Scientist: How can a small helical protein cover an oily patch bordered by charged side chains? That is the problem at this site on protein GrpE from a Candidatus Woesearchaeota archaeon.

The target sequence is: MKGKLKEKKGMPEQQANAKTQEKCSTETGSAKDAKQTGATDNVHGQCAAQVEELTDALKRLQAEFENFKKWTAKEGSERMRFANAQLIAKFLPALDTFDASLKNAPQDDPMARGLQLVHAQLLAILKQEGLSPIECMGKPFDPHYHEVMLKEPSDKGDGTVLEEFQKGYLLHDRVLRHSKVKISGQ

The starting minibinder, with 70 residues, is: NDRLEELTELVEELAKKIGDNSHDRYKPLFYAMLRAVIEAIEEFKENNGDNDSLIEILIEVVKEMIKVLQ

Co-folded model of the target and the binder:
Amino acid sequence: MKGKLKEKKGMPEQQANAKTQEKCSTETGSAKDAKQTGATDNVHGQCAAQVEELTDALKRLQAEFENFKKWTAKEGSERMRFANAQLIAKFLPALDTFDASLKNAPQDDPMARGLQLVHAQLLAILKQEGLSPIECMGKPFDPHYHEVMLKEPSDKGDGTVLEEFQKGYLLHDRVLRHSKVKISGQ
Amino acid sequence: NDRLEELTELVEELAKKIGDNSHDRYKPLFYAMLRAVIEAIEEFKENNGDNDSLIEILIEVVKEMIKVLQ
């Protein structure tokens, strides 16, 4: 029966196969191992057992390599998704100023209409990069998404978002900026 | 890189147009955008990574803001 080998750090686990025969098997990772029992001393039986052993080792190595390839591709995709996070964060003050300046803009103001188009174009760009607003009004407070600035008595249930002082944003599934909110309390 | 220089020139043009116009109500908005795009340009210069698609889109946004001031 033959040994196995191997290790590493910061990498997906992998199992190296020793040269020779494997014995009572142990199940590991995504691989499904069957225990193999050596045949008797017949030369043809030894050759068939060695071929089977090498075939199983090759299948395990192929599976480990495919898992490594998947892991590497996923890591690269994640890095690209967040590459522009610092840059996108620099536009959040401008989005805040659009919200404030256009909130009470006169109807029929041609400049306000033009600025609303610019605002929509900027949001579309940032949404393409993965930006989305956090919707918080009337929802239960959640410290993962919201930052409490003020608590105020209310008829609403305790811990309900009453007002949004600053809009929060997600970049994909990561919080880029928390919403700053007033919640019900006491 | 040529597209980043174009964005820089458009930002300079936007800054001049803001100064030439009386639009006190929206001046803070134009300045906020000007600041954000200037900071983005500096980030693009520091980052050797390729941001060509974002630069192209910011060019279009700045062009539209210049149009609003006409």

Colleague: It meets the patch mainly with its second and third helices. The structures and effects on binding are all computed, and remain untested by experiment. Each trial is compared with the parent, the best design so far.

Scientist: If we introduce E43D in the binder's second helix, should we expect an improvement?

Colleague: No, expect no meaningful change. Glu43 rests against the target's Leu87, which the shorter Asp only grazes while keeping the negative charge. The starting design remains the parent.

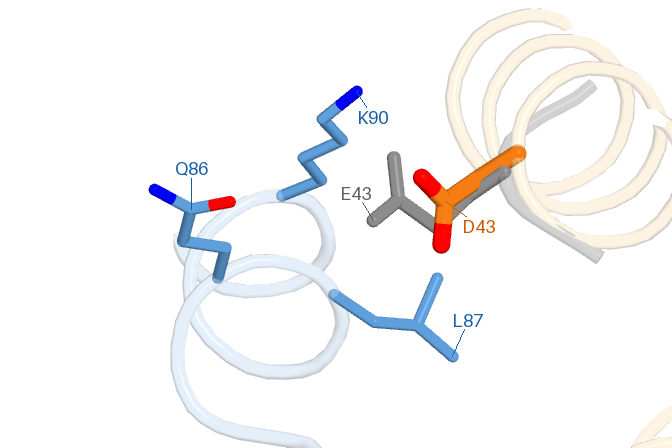
E43D near target Gln86, Leu87 and Lys90, with the old side chain gray, the new one orange and target residues blue. In every panel, a dashed line is a polar contact in that particular model; the discussion ignores those that don't recur across predictions.

Scientist: Does F30I, in the same helix, make the binder less effective?

Colleague: Yes, it is predicted to be less effective. Phe30 lies against target Leu115, whereas Ile makes no lasting contact, probably for lack of reach. Binder Tyr26 gains target Leu102 and binder Leu69 gains target Met111, but that apparently doesn't compensate.

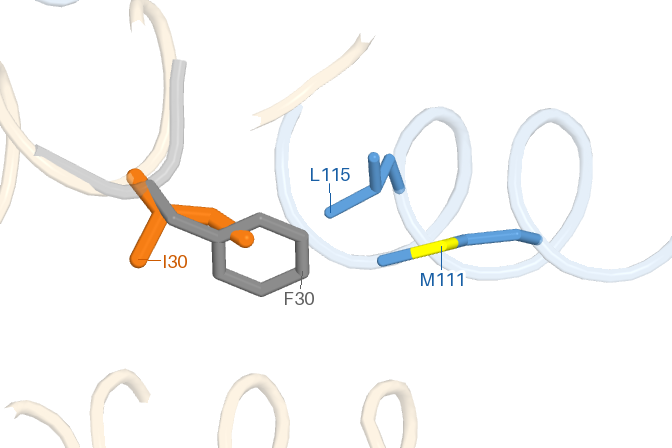
F30I beside target Met111 and Leu115.

Scientist: Does E43R make it a weaker binder?

Colleague: Yes, much weaker in the prediction. Glu43 touches target Leu87, but with Arg the complex cannot be modeled reliably, so its contacts are unknown. Repulsion from the target's nearby, positively charged Lys90 is a plausible cause.

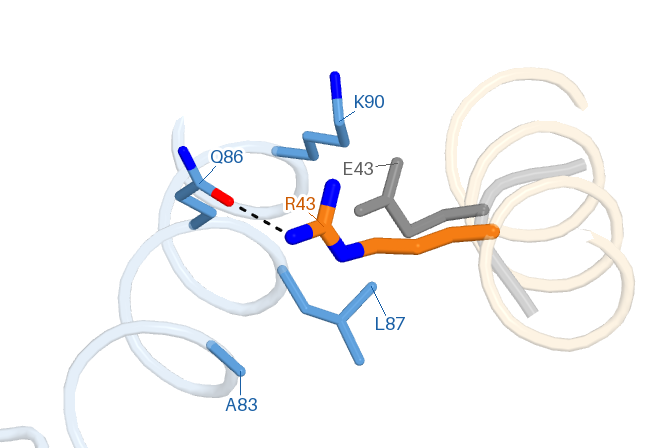
E43R with target Ala83, Gln86, Leu87 and Lys90.

Scientist: Should we expect L29I, also in the second helix, to improve it?

Colleague: Yes, improvement is expected. Ile keeps Leu29's contacts with target Phe98, Ser101 and Leu115, and adds Thr97 and Leu102. Binder Tyr26 also reaches target Leu102, and binder Met33 reaches target Phe91. Branching closer to the backbone seems to fit this mostly nonpolar surface better. This becomes the parent.

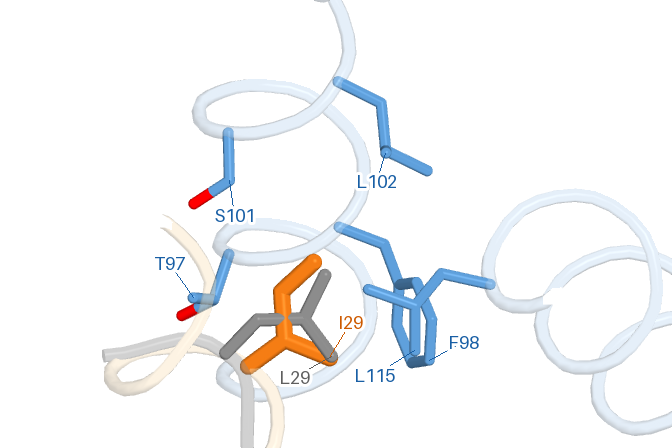
L29I among target Thr97, Phe98, Ser101, Leu102 and Leu115.

Scientist: Does M33H, a turn further along, render the binder less effective?

Colleague: Yes, the predicted loss is large. Met33 fits among target Phe91, Ala94, Phe98 and Leu122, while His retains only Ala94 and Phe98. A rigid, polar ring probably suits this greasy pocket less than a flexible chain does.

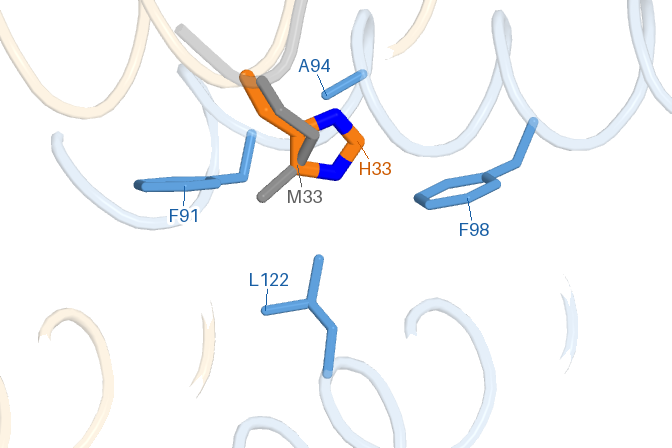
M33H among target Phe91, Ala94, Phe98 and Leu122.

Scientist: Does E43D weaken binding now that the parent carries Ile29?

Colleague: No, this time binding is predicted to be stronger. Position 43 trades its contact with target Leu87 for a salt bridge to target Lys90, though binder Leu54 also loses Leu87. The charge pairing may explain the gain, but why it forms only in this background is unclear. Asp43 joins Ile29 in the parent.

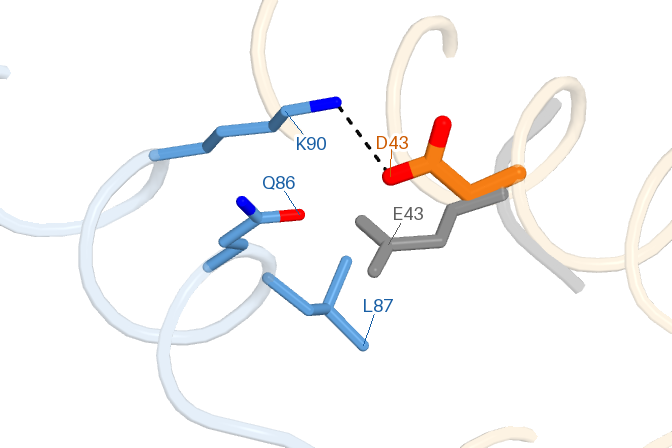
E43D alongside target Gln86, Leu87 and Lys90.

Scientist: If we introduce F30T, should we expect an improvement?

Colleague: No, expect a steep decline. Small, polar Thr fails to hold Phe30's contact with target Leu115. Binder Met33, Met65 and Val68 lose target Ala94, Val118 and Met111, respectively, although binder Arg25 gains target Pro106 and binder Leu54 regains Leu87. The phenyl ring may therefore support packing beyond its own contact.

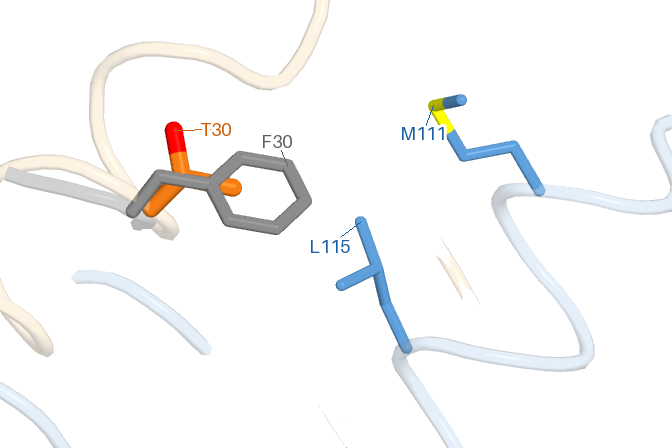
F30T beside target Met111 and Leu115.

Scientist: Does Y26M, early in the second helix, make the binder less effective?

Colleague: Yes, far less effective by prediction. Tyr26 touches target Leu102, Asp109, Met111, Ala112 and Leu115, and hydrogen-bonds to Asp109. Met loses Ala112 and Asp109, hydrogen bond included, though binder Leu54 regains target Leu87. Tyr probably suits this boundary by offering both a ring for the oily residues and a hydroxyl for the acid.

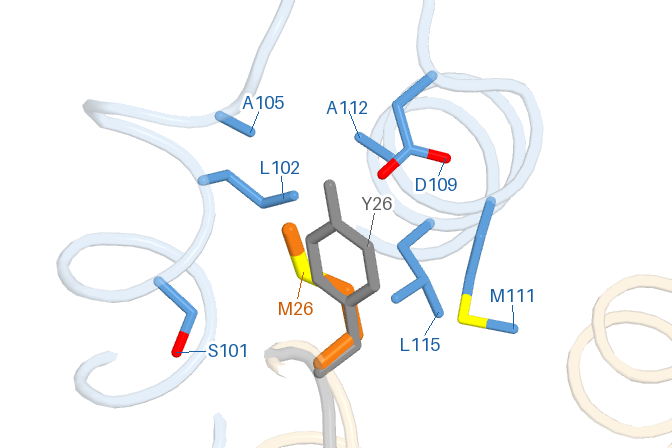
Y26M, with the old binder laid onto the new pose, near target Ser101, Leu102, Ala105, Asp109, Met111, Ala112 and Leu115.

Scientist: Does F44L, late in that helix, weaken binding?

Colleague: No, predicted binding is essentially unchanged. Leu touches target Leu87 as Phe does, and binder Leu54 recovers that contact too. A nonpolar chain seems sufficient without a ring. The parent keeps Phe44.

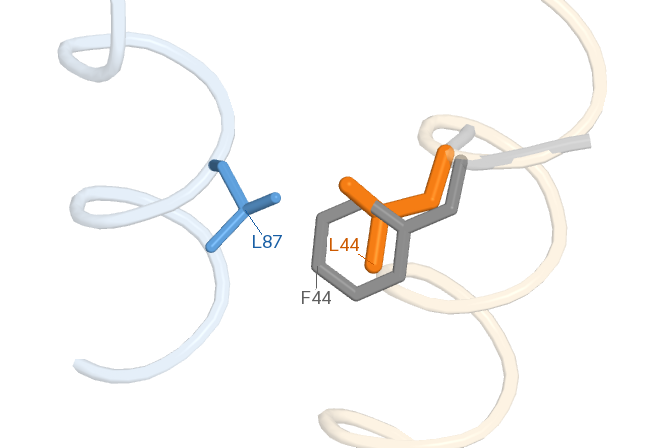
F44L next to target Leu87.

Scientist: Should we expect R25Y, next to Tyr26, to improve the binder?

Colleague: No, expect much the same. Arg25 hydrogen-bonds to the backbone of target Asn104, and Tyr bonds to that of Ser101 instead, while binder Tyr26 loses target Leu102. One backbone bond apparently substitutes for another. Arg25 stays.

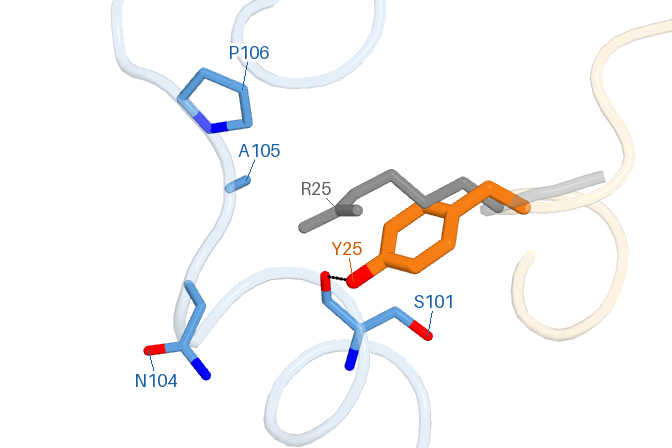
R25Y near target Ser101, Asn104, Ala105 and Pro106.

Scientist: Does E39K, in the second helix, render it less effective?

Colleague: Yes, a large loss is predicted. Both Glu and Lys merely brush target Lys90, so the contacts don't explain it. Charge acts at a distance, however, and the reversal could turn attraction into repulsion.

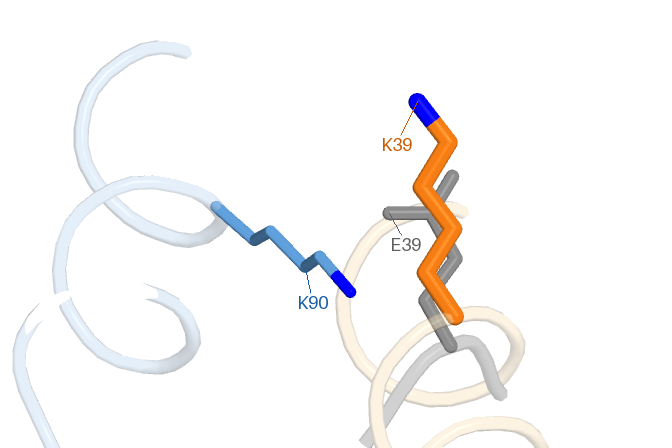
E39K near target Lys90.

Scientist: Does F30W make it a weaker binder?

Colleague: Yes, much weaker as modeled. Trp still touches target Leu115, but the binder shifts on the target, and its Val68 loses target Met111. With Ile and Thr also faring worse, I infer that this space needs something close to Phe's size and shape.

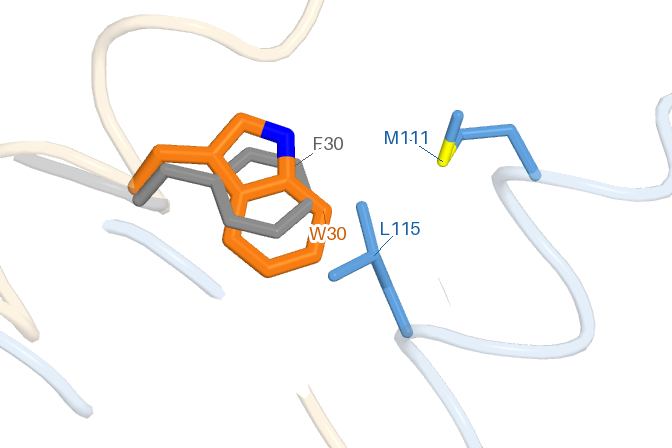
F30W, with the old binder laid onto the new pose, beside target Met111 and Leu115.

Scientist: If we introduce E39D, should we expect an improvement?

Colleague: No, expect no real difference. Asp makes fuller contact with target Lys90 than Glu does, without evident benefit. Together with the Lys result, that suggests charge matters more than length here. The parent keeps Glu39.

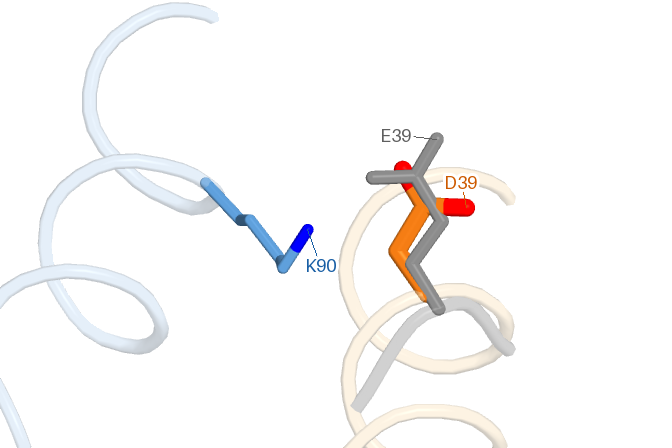
E39D near target Lys90.

Scientist: Does I57Q/V61L, in the third helix, make the binder less effective?

Colleague: No, it is predicted to be more effective. Gln57 keeps Ile57's contact with target Ile125. Val61 touches only target Gln121, whereas Leu adds Val118, Leu122 and Ile125. Binder Asp43 regains target Leu87, and binder Asn51 hydrogen-bonds to target Asn84. Fuller nonpolar packing may help, but neither replacement is tested alone, so the credit belongs to the pair. Both enter the parent.

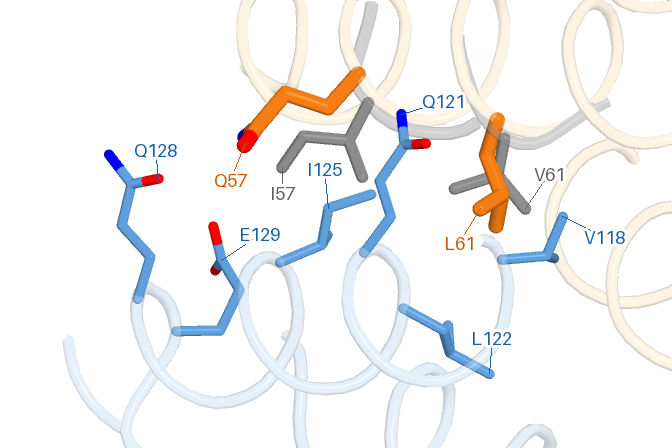
I57Q/V61L facing target Val118, Gln121, Leu122, Ile125, Gln128 and Glu129.

Scientist: Does H23V, in the loop before the second helix, weaken binding?

Colleague: No, computed binding is about the same. Both side chains touch target Met111, so that contact seems not to need His's ring or polarity. His23 stays.

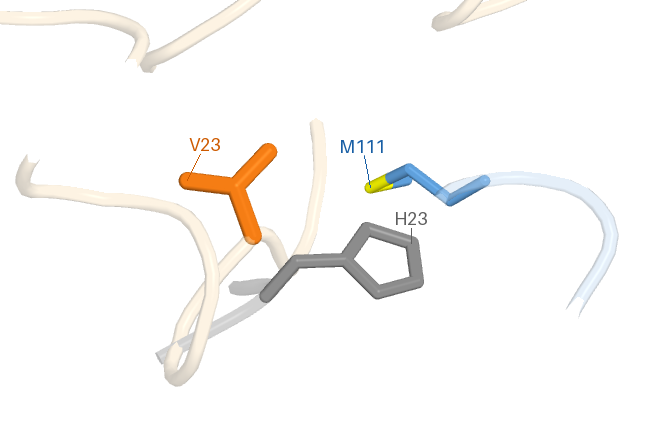
H23V next to target Met111.

Scientist: Should we expect V68H, near the end of the third helix, to improve the binder?

Colleague: No, expect little change. His keeps Val68's contacts with target Met111 and Gly114 but loses Leu115. Binder Phe30 gains target Met111 and binder Glu64 gains target Val118, while binder Ala40 loses target Leu87. These changes may roughly cancel. Val68 stays.

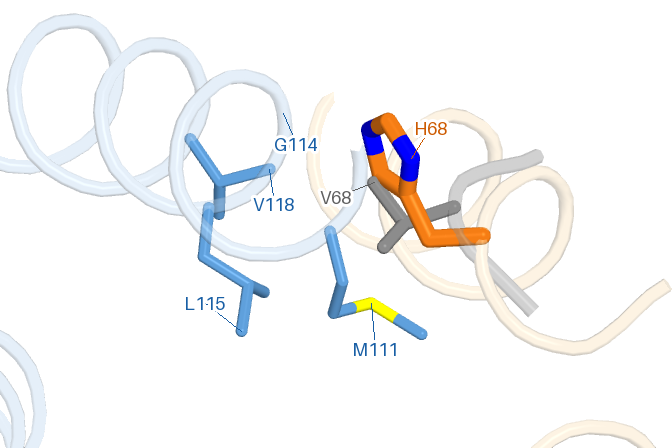
V68H near target Met111, Gly114, Leu115 and Val118.

Scientist: Which design comes out best overall?

Colleague: The one carrying L29I/E43D/I57Q/V61L. It is predicted to bind far better than the starting design, with a confidently modeled interface.

Its sequence is: NDRLEELTELVEELAKKIGDNSHDRYKPIFYAMLRAVIEAIEDFKENNGDNDSLIEQLIELVKEMIKVLQ

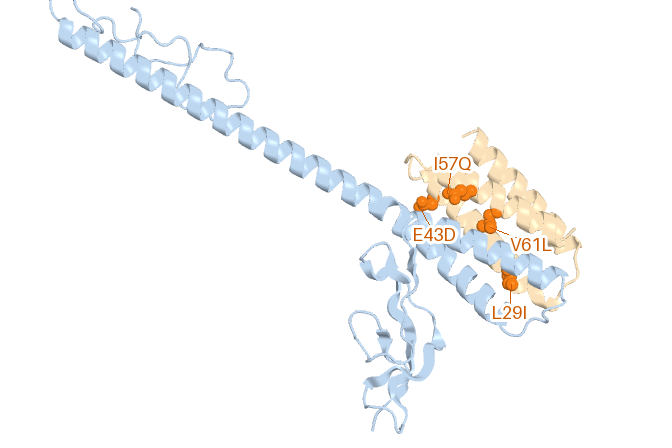
The whole final complex, with the target pale blue, the binder pale orange and side chains that differ from the start as orange spheres.

Scientist: So what does this target want from a binder?

Colleague: The predictions favor a closely fitted nonpolar core: binder Ile29 and Met33 around target Phe98, Phe30 against target Leu115, and Tyr26 combining packing with a hydrogen bond to target Asp109. On the third helix, they favor Leu61, which reaches target Val118, Leu122 and Ile125, paired with Gln57.

Near target Lys90, they favor acids at binder positions 39 and 43, although Asp43's benefit depends on the background and its salt bridge is absent from the final model. Positions 23, 25, 44 and 68 each tolerate the one alternative tried. The things to avoid, by these predictions, are positive charge at 39 or 43, a polar ring at 33, giving up Tyr's ring and hydroxyl at 26, and side chains smaller or bulkier than Phe at 30.